# Shaping a minibinder for ribosomal protein bL12

How does a protein grip a surface where a few greasy side chains lie among many charged ones? Burying nonpolar groups pays, but stripping water from a charge is costly unless it finds a partner. That is the problem at this largely helical site on the large ribosomal subunit protein bL12 C-terminal domain-containing protein from Nocardia.

Target sequence: MFGDRNLERRIDLLNYKLDLIIKHLGIQDADAVVLNKSSGSYSVDLTEVGELMAQGKKIQAIKRYRELTGLGLKDAKDAVETRWR

Starting minibinder, 92 residues: PSKEEKIANMKEVISIAEKLLSGKENPTDSEIDSYISILEAIDDESAAFWVDELINALEMLKAAGGVMSERIRGDMEAGISGLNEMIAELEA

Co-folded model of the target and the binder:
Amino acid sequence: MFGDRNLERRIDLLNYKLDLIIKHLGIQDADAVVLNKSSGSYSVDLTEVGELMAQGKKIQAIKRYRELTGLGLKDAKDAVETRWR
Amino acid sequence: PSKEEKIANMKEVISIAEKLLSGKENPTDSEIDSYISILEAIDDESAAFWVDELINALEMLKAAGGVMSERIRGDMEAGISGLNEMIAELEA
């Protein structure tokens, strides 16, 4: 279906590059501005992540959390382990 | 793959990440591409998530000119932690 490399990897690379630029410029809370700019409309629904954790499917939960949030592996793994321990 | 083969595959992914984390010099694009090729050759669904995550970290590292950022280091360390947890479960 896709003729290029994994689309998810390309998106992660773009986010990483943006993080480097944001850090260089000294901008704080850029994700809060982008993700939570409008109340409720851009909120992340984590119901599926919680359901996966309740089933003992931690890897799938981390993967879904990354897909929904755009966070890197460390932040996503930490968040999943903290919220649904 | 057998339990022993799954563990060997997971340890191979850990070994690559540990080499990159402990490296004295920034890897070249060619060295990064070589690691990606090795990872892509691992045919093991049990390791697939972690293989994909390490390849993603390697792509970020290549885009950064081989400079290990805290984001890249953290992602590699999280992968090592996750794989060690899986190995411990398999060995229990």

The binder meets the target mainly through its third and fourth helices. Each design makes substitutions in the incumbent, the best binder so far. Every structure and binding effect described here is computed, not measured.

## Arg71Gln/Asp75Ser/Gly82Asp

In binder helix 4, Arg71 lies against target Tyr16, Asp75 hydrogen-bonds to the backbone of target Leu73 and Lys74, and Gly82 grazes target Lys77. Would these substitutions be a gain or a loss for binding?

A large predicted loss, so the starting design stays. No reliable bound arrangement emerges. Serine may be too short to replace Asp75, though any of the substitutions could be responsible.

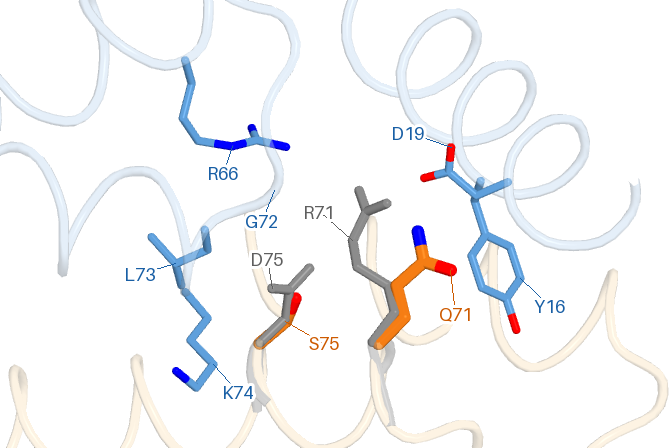
Arg71Gln and Asp75Ser overlaid on the earlier pose, with old side chains gray, new ones orange, and target residues, including Tyr16, Leu73 and Lys74, blue. Throughout, dashed lines are the polar contacts of just the one model drawn; the text counts only contacts that most of the models share.

## Ala64Asn

Ala64, in binder helix 3, rests on target Tyr16. How does the asparagine variant compare with the incumbent in affinity?

It is predicted to match closely and is not kept. Asn64 adds a hydrogen bond to Tyr16, which perhaps only repays the cost of taking its amide out of water.

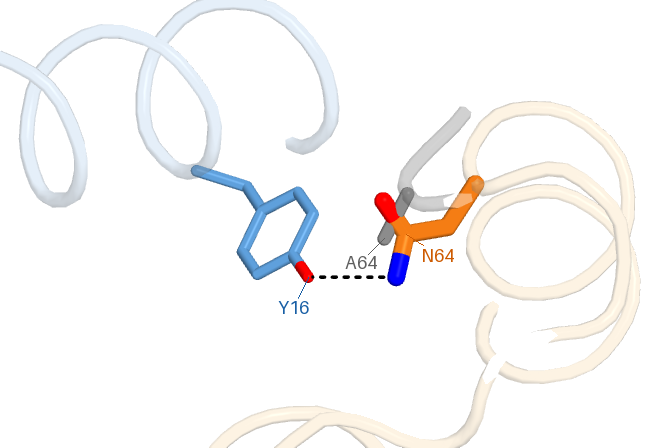
Ala64Asn beside target Tyr16.

## Trp50Tyr/Asn56Ser/Ser81Glu

In helix 3, Trp50 covers target Ile59 and Leu73, and Asn56 hydrogen-bonds to target Asp12. In helix 4, Ser81 brushes target Lys77. Do these substitutions undermine what the incumbent does well?

No, they are predicted to build on it, and this design becomes the incumbent. The smaller Tyr50 and Ser56 keep the same partners, while binder Glu81 forms a salt bridge with Lys77 despite lying near the target's own Glu81. That bridge may help, but its share is not isolated.

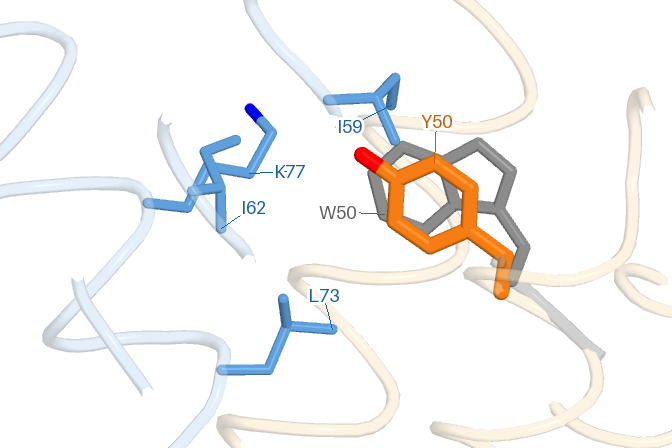
Trp50Tyr with target Ile59, Ile62, Leu73 and Lys77.

## Ala57Leu/Gly65Asn

Neither Ala57 in helix 3 nor Gly65 in the following loop touches the target steadily. Would this variant bind more weakly or more strongly?

Probably neither: predicted binding is roughly equal, and the incumbent stays. The new side chains also lack steady target contacts, which likely explains the tie.

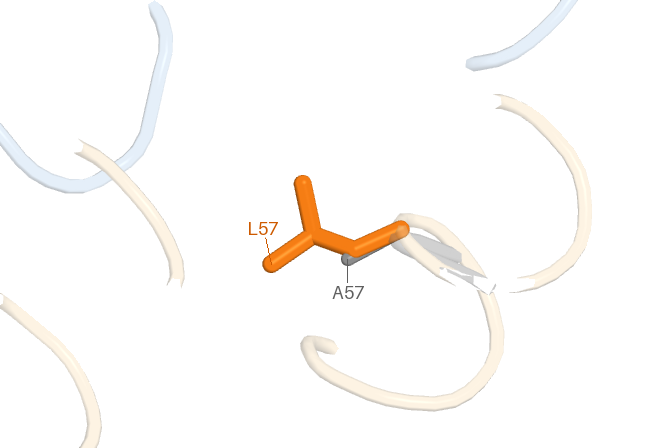
Ala57Leu, with no target residue close enough to draw.

## Ser69Asp

In the incumbent, loop residue Ser69 only skims target Tyr16. What does aspartate do to recognition of the target?

Predicted recognition improves, and Asp69 is carried forward. It both hydrogen-bonds to Tyr16 and rests against it. This lone substitution earns the credit, plausibly because a carboxylate reaches farther than serine and readily accepts a bond from a tyrosine hydroxyl.

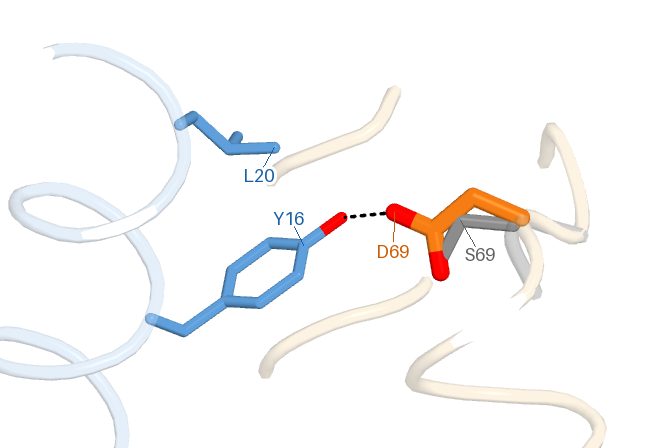
Ser69Asp with target Tyr16 and Leu20.

## Asp52Pro/Met60Ile

In helix 3, Asp52 touches target Arg5 and pairs with target Arg9, while Met60 lies on target Asp12 and Tyr16. Is binding diminished in this variant?

Yes, greatly, by prediction, and the design is dropped. Ile60 keeps its partners and adds target Leu13, but Pro52 loses both arginines, and binder Phe49 slips off target Ile62. Proline is the likelier culprit, since it removes a charge and tends to disrupt helices.

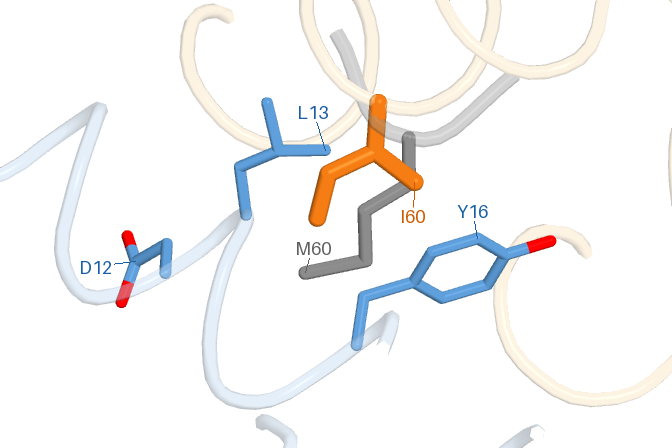
Met60Ile with target Asp12, Leu13 and Tyr16.

## Asp69Ser/Glu81Asp

Binder Asp69 hydrogen-bonds to target Tyr16, and binder Glu81 pairs with target Lys77. Would shortening both be a gain or a loss?

A predicted loss, so the incumbent stands. Both contacts fade to a light touch. Undoing the helpful Ser69Asp may be explanation enough, although Asp81 also seems too short to hold Lys77.

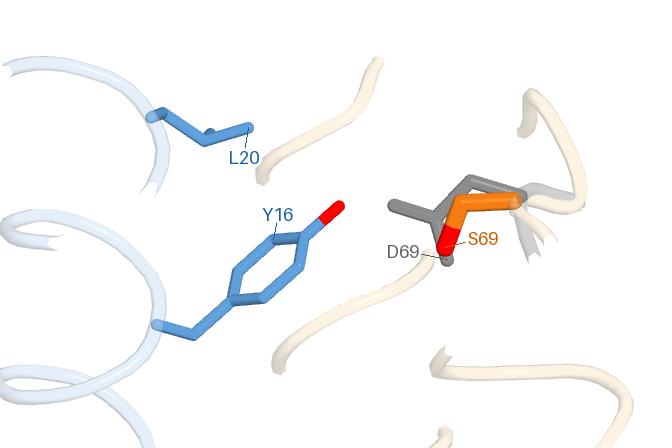
Asp69Ser with target Tyr16 and Leu20.

## Phe49Trp/Asp52Ser/Gly79Arg

Phe49, in helix 3, nestles among target Ile59, Ile62, Lys63 and Leu73. Binder Asp52 pairs with target Arg9, and Gly79 in helix 4 just reaches target Leu73. How does this variant's affinity compare with the incumbent's?

It is predicted to fall far short and is discarded. With no dependable pose, causes are tentative: tryptophan and arginine may crowd the surface around Leu73, while serine gives up a salt bridge.

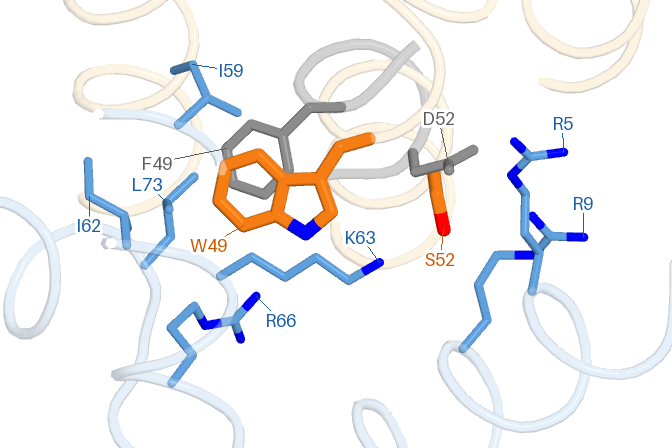
Phe49Trp and Asp52Ser with target residues including Arg9, Ile59 and Leu73.

## Glu59Tyr

Binder Glu59, in helix 3, makes glancing contact with target Arg9 and Leu13. Does tyrosine undermine the incumbent's hold?

No, predicted binding keeps pace, though the substitution is not adopted. Tyr59 touches the same residues just as lightly, suggesting a position too peripheral to matter much.

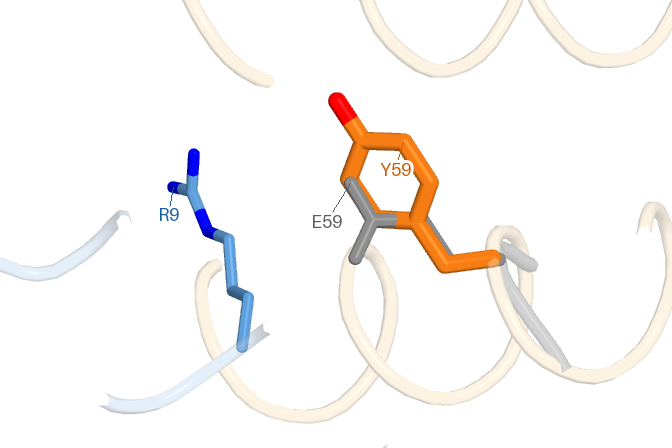
Glu59Tyr near target Arg9.

## Glu53Met/Asp75Met

Glu53, in helix 3, pairs with target Arg66 and touches target Leu73, but sits near the like charge of target Asp12. Binder Asp75 holds the target backbone at Leu73 and Lys74. Would two methionines make binding weaker or stronger?

Much weaker, the prediction says, and neither is kept. No convincing complex forms. Methionine cannot reproduce a carboxylate's polar bonds, and a second collapse on replacing Asp75 suggests, without proving, that this residue matters.

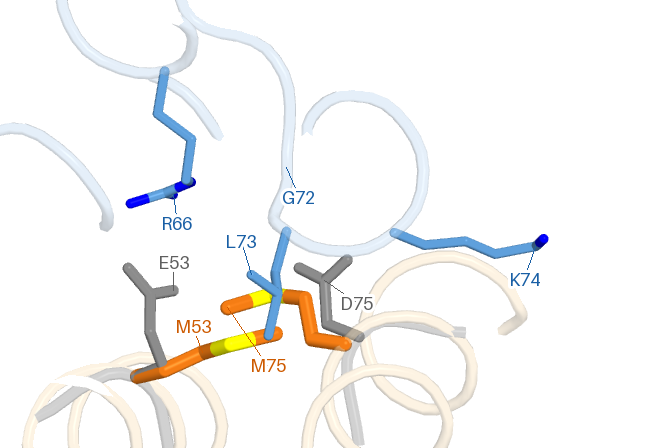
Glu53Met and Asp75Met overlaid on the earlier pose, with target Arg66, Gly72, Leu73 and Lys74.

## Glu53Tyr/Glu81Gln

Binder Glu53 and Glu81 form salt bridges with target Arg66 and Lys77, respectively. How do these neutral replacements affect recognition?

Predicted recognition suffers badly, so the incumbent remains. Tyr53 hydrogen-bonds to Arg66 and still touches target Leu73, but Gln81 scarcely reaches Lys77, and binder Tyr50 loses target Ile59. The lost bridges and disturbed packing may both contribute.

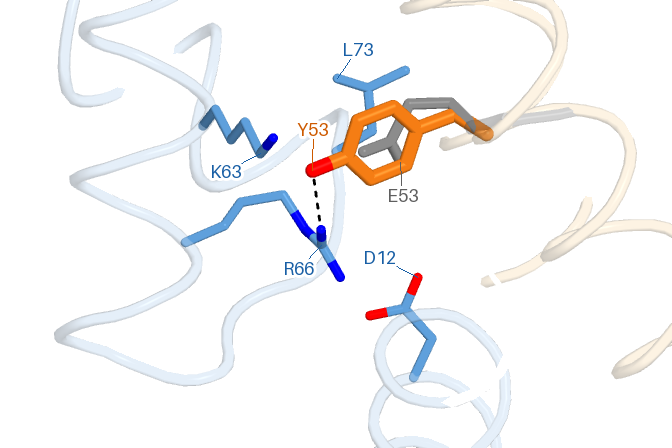
Glu53Tyr with target Asp12, Lys63, Arg66 and Leu73.

## Leu21Ile/Glu81Ser/Glu91Lys

Leu21 in helix 1 and Glu91 in helix 4 have no lasting target contact, whereas binder Glu81 pairs with target Lys77. Is binding diminished in this variant?

No, it is predicted to be about undiminished, and the incumbent stays. Ile21 and Lys91 remain off the interface, and Ser81 hardly meets Lys77. That bridge therefore looks dispensable, unless the other substitutions compensate.

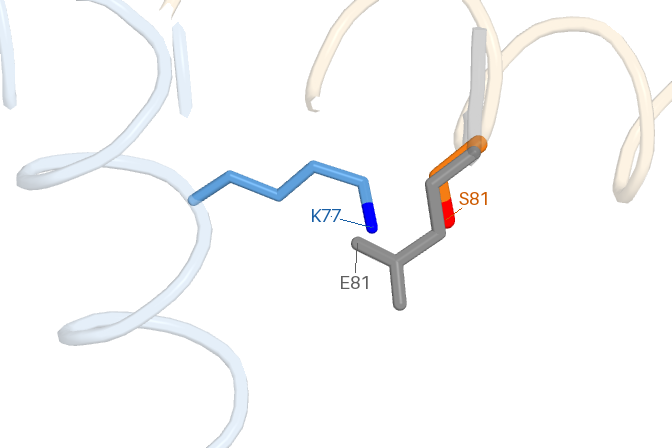
Glu81Ser near target Lys77.

## Ala78Thr

Ala78, in helix 4, sits against target Leu73 and Lys74. Would threonine be a gain or a loss?

Neither one, as computed, so alanine stays. Thr78 keeps those contacts and also reaches target Lys77. There seems to be room for a slightly larger side chain, but little reward.

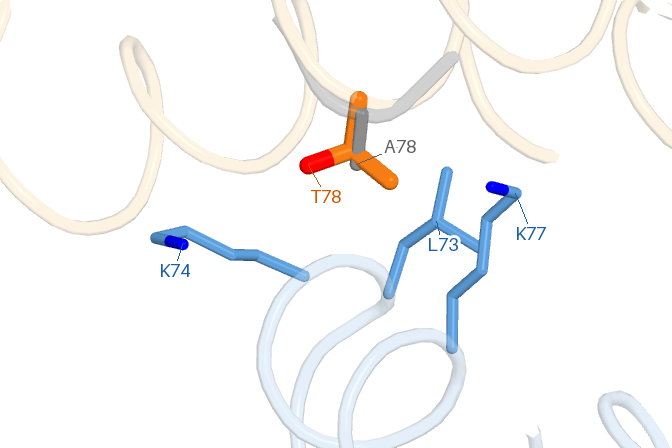
Ala78Thr with target Leu73, Lys74 and Lys77.

## Glu40Gln/Glu53Trp/Ser56Lys

Glu40, in helix 2, grazes target Arg9. Binder Glu53 pairs with target Arg66, and binder Ser56 touches Arg9 while hydrogen-bonding to target Asp12. How does this variant measure up in affinity?

Its predicted affinity falls far below the incumbent's, and it is set aside. No trustworthy pose is found. Lysine may be too long and too positive beside Arg9, and tryptophan may add crowding.

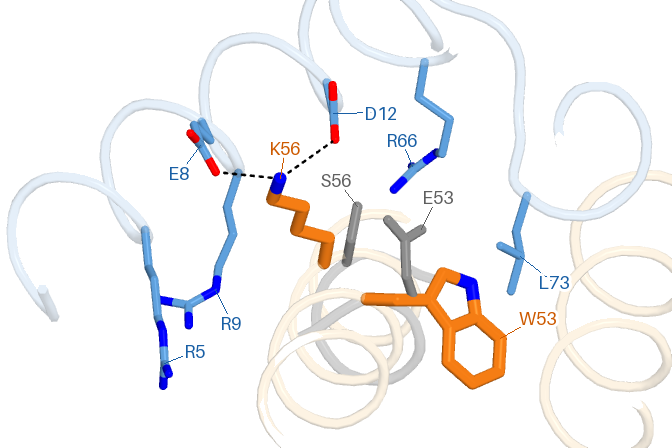
Ser56Lys and Glu53Trp with target residues including Arg9, Asp12 and Arg66.

## Glu53Phe/Asp69Asn/Arg71Glu

Binder Glu53 pairs with target Arg66, and binder Asp69 bonds to target Tyr16. Binder Arg71 lies on Tyr16 and pairs with target Asp19, though close to the positive Arg66. Do these substitutions undermine the incumbent's binding?

No, the design keeps pace in the prediction, without taking over. It binds in a different pose, however: Phe53 meets target Ile59, Lys63 and Leu73, Glu71 pairs with Lys63, and Asn69 has no steady partner. New contacts apparently offset lost ones, so the tie says little about these substitutions in the original pose.

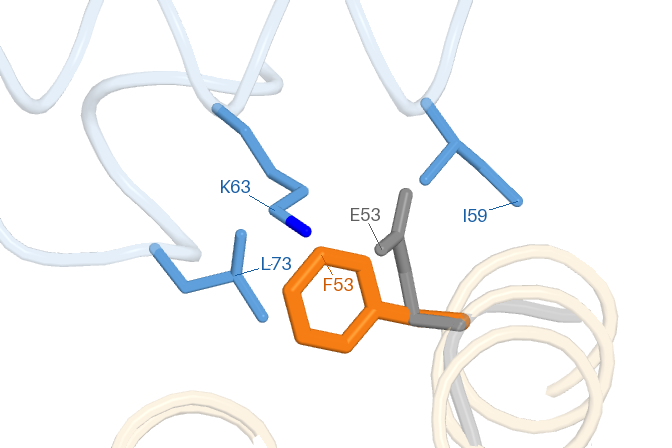
Glu53Phe with target Ile59, Lys63 and Leu73, the old binder overlaid on the new pose.

## Ile55Gln

Ile55, in helix 3, leans on target Arg9. Would the glutamine variant bind more weakly or more strongly?

Probably neither, as modelled, and isoleucine stays. Gln55 keeps the contact and adds a hydrogen bond to Arg9, which may be worth little in competition with water.

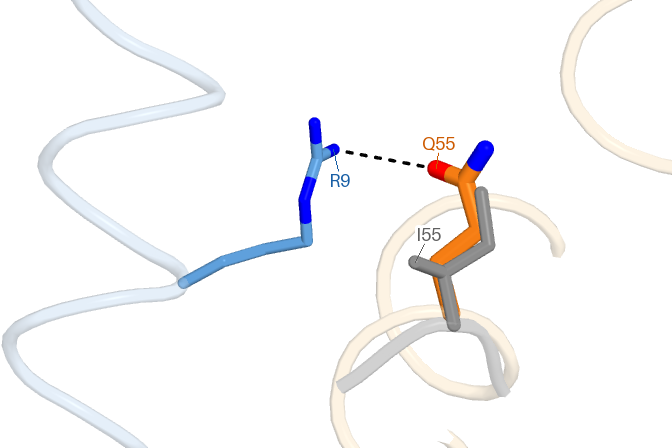
Ile55Gln beside target Arg9.

## Glu53Asn/Ala63Phe

Binder Glu53 pairs with target Arg66 but lies near the negative target Asp12. Farther along helix 3, Ala63 only brushes target Leu13 and Lys17. What happens to recognition with these substitutions?

Predicted recognition improves, and this design becomes the incumbent. Phe63 spreads across target Tyr16, Lys17 and Leu20. Asn53 hydrogen-bonds to Arg66 and touches target Leu73 without placing a charge near Asp12, although binder Asp52 now lies near target Glu8. Added nonpolar burial and reduced repulsion could each contribute.

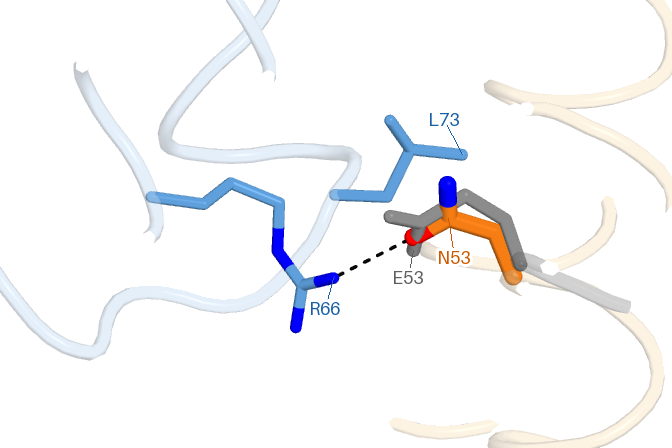
Glu53Asn with target Arg66 and Leu73.

## What this target wants from a binder

The best design carries Trp50Tyr/Glu53Asn/Asn56Ser/Ala63Phe/Ser69Asp/Ser81Glu. It is predicted to bind far better than the start, with a confidently modelled interface.

Final sequence: PSKEEKIANMKEVISIAEKLLSGKENPTDSEIDSYISILEAIDDESAAFYVDNLISALEMLKFAGGVMDERIRGDMEAGIEGLNEMIAELEA

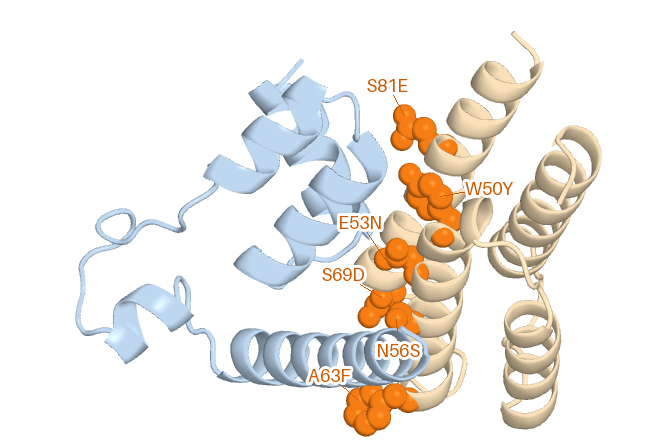
The final complex, with the target pale blue, the binder pale orange and side chains that differ from the start as orange spheres.

The predictions favor covering two nonpolar patches. Around target Ile59 and Leu73, the binder uses aromatic Phe49 and Tyr50, supported by Met86 and a small residue at 78. Around target Tyr16, it uses Met60, Phe63 and Ile72, edged by Arg71, which also pairs with target Asp19. Binder Asp69, bonded to Tyr16, is the only substitution predicted to help on its own.

Among polar contacts, the predictions favor binder Asp52 facing target Arg5 and Arg9, a small hydrogen-bonding residue at 56 for target Asp12, a compact neutral amide at 53 for target Arg66, and Asp75 against the target backbone at Leu73 and Lys74. These preferences come from combined substitutions and are less certain. Binder Glu40 also pairs with Arg9, and binder Glu85 with target Lys58 and Lys77, while the bridge from binder Glu81 appears optional.

The predictions argue against proline in helix 3, removing the carboxylates at 52 or 75, and long positive side chains at 56 or 79. Large side chains at 53 appear only in designs that fare far worse or change pose. An extra contact alone, as at binder positions 55, 64 and 78, need not improve predicted binding.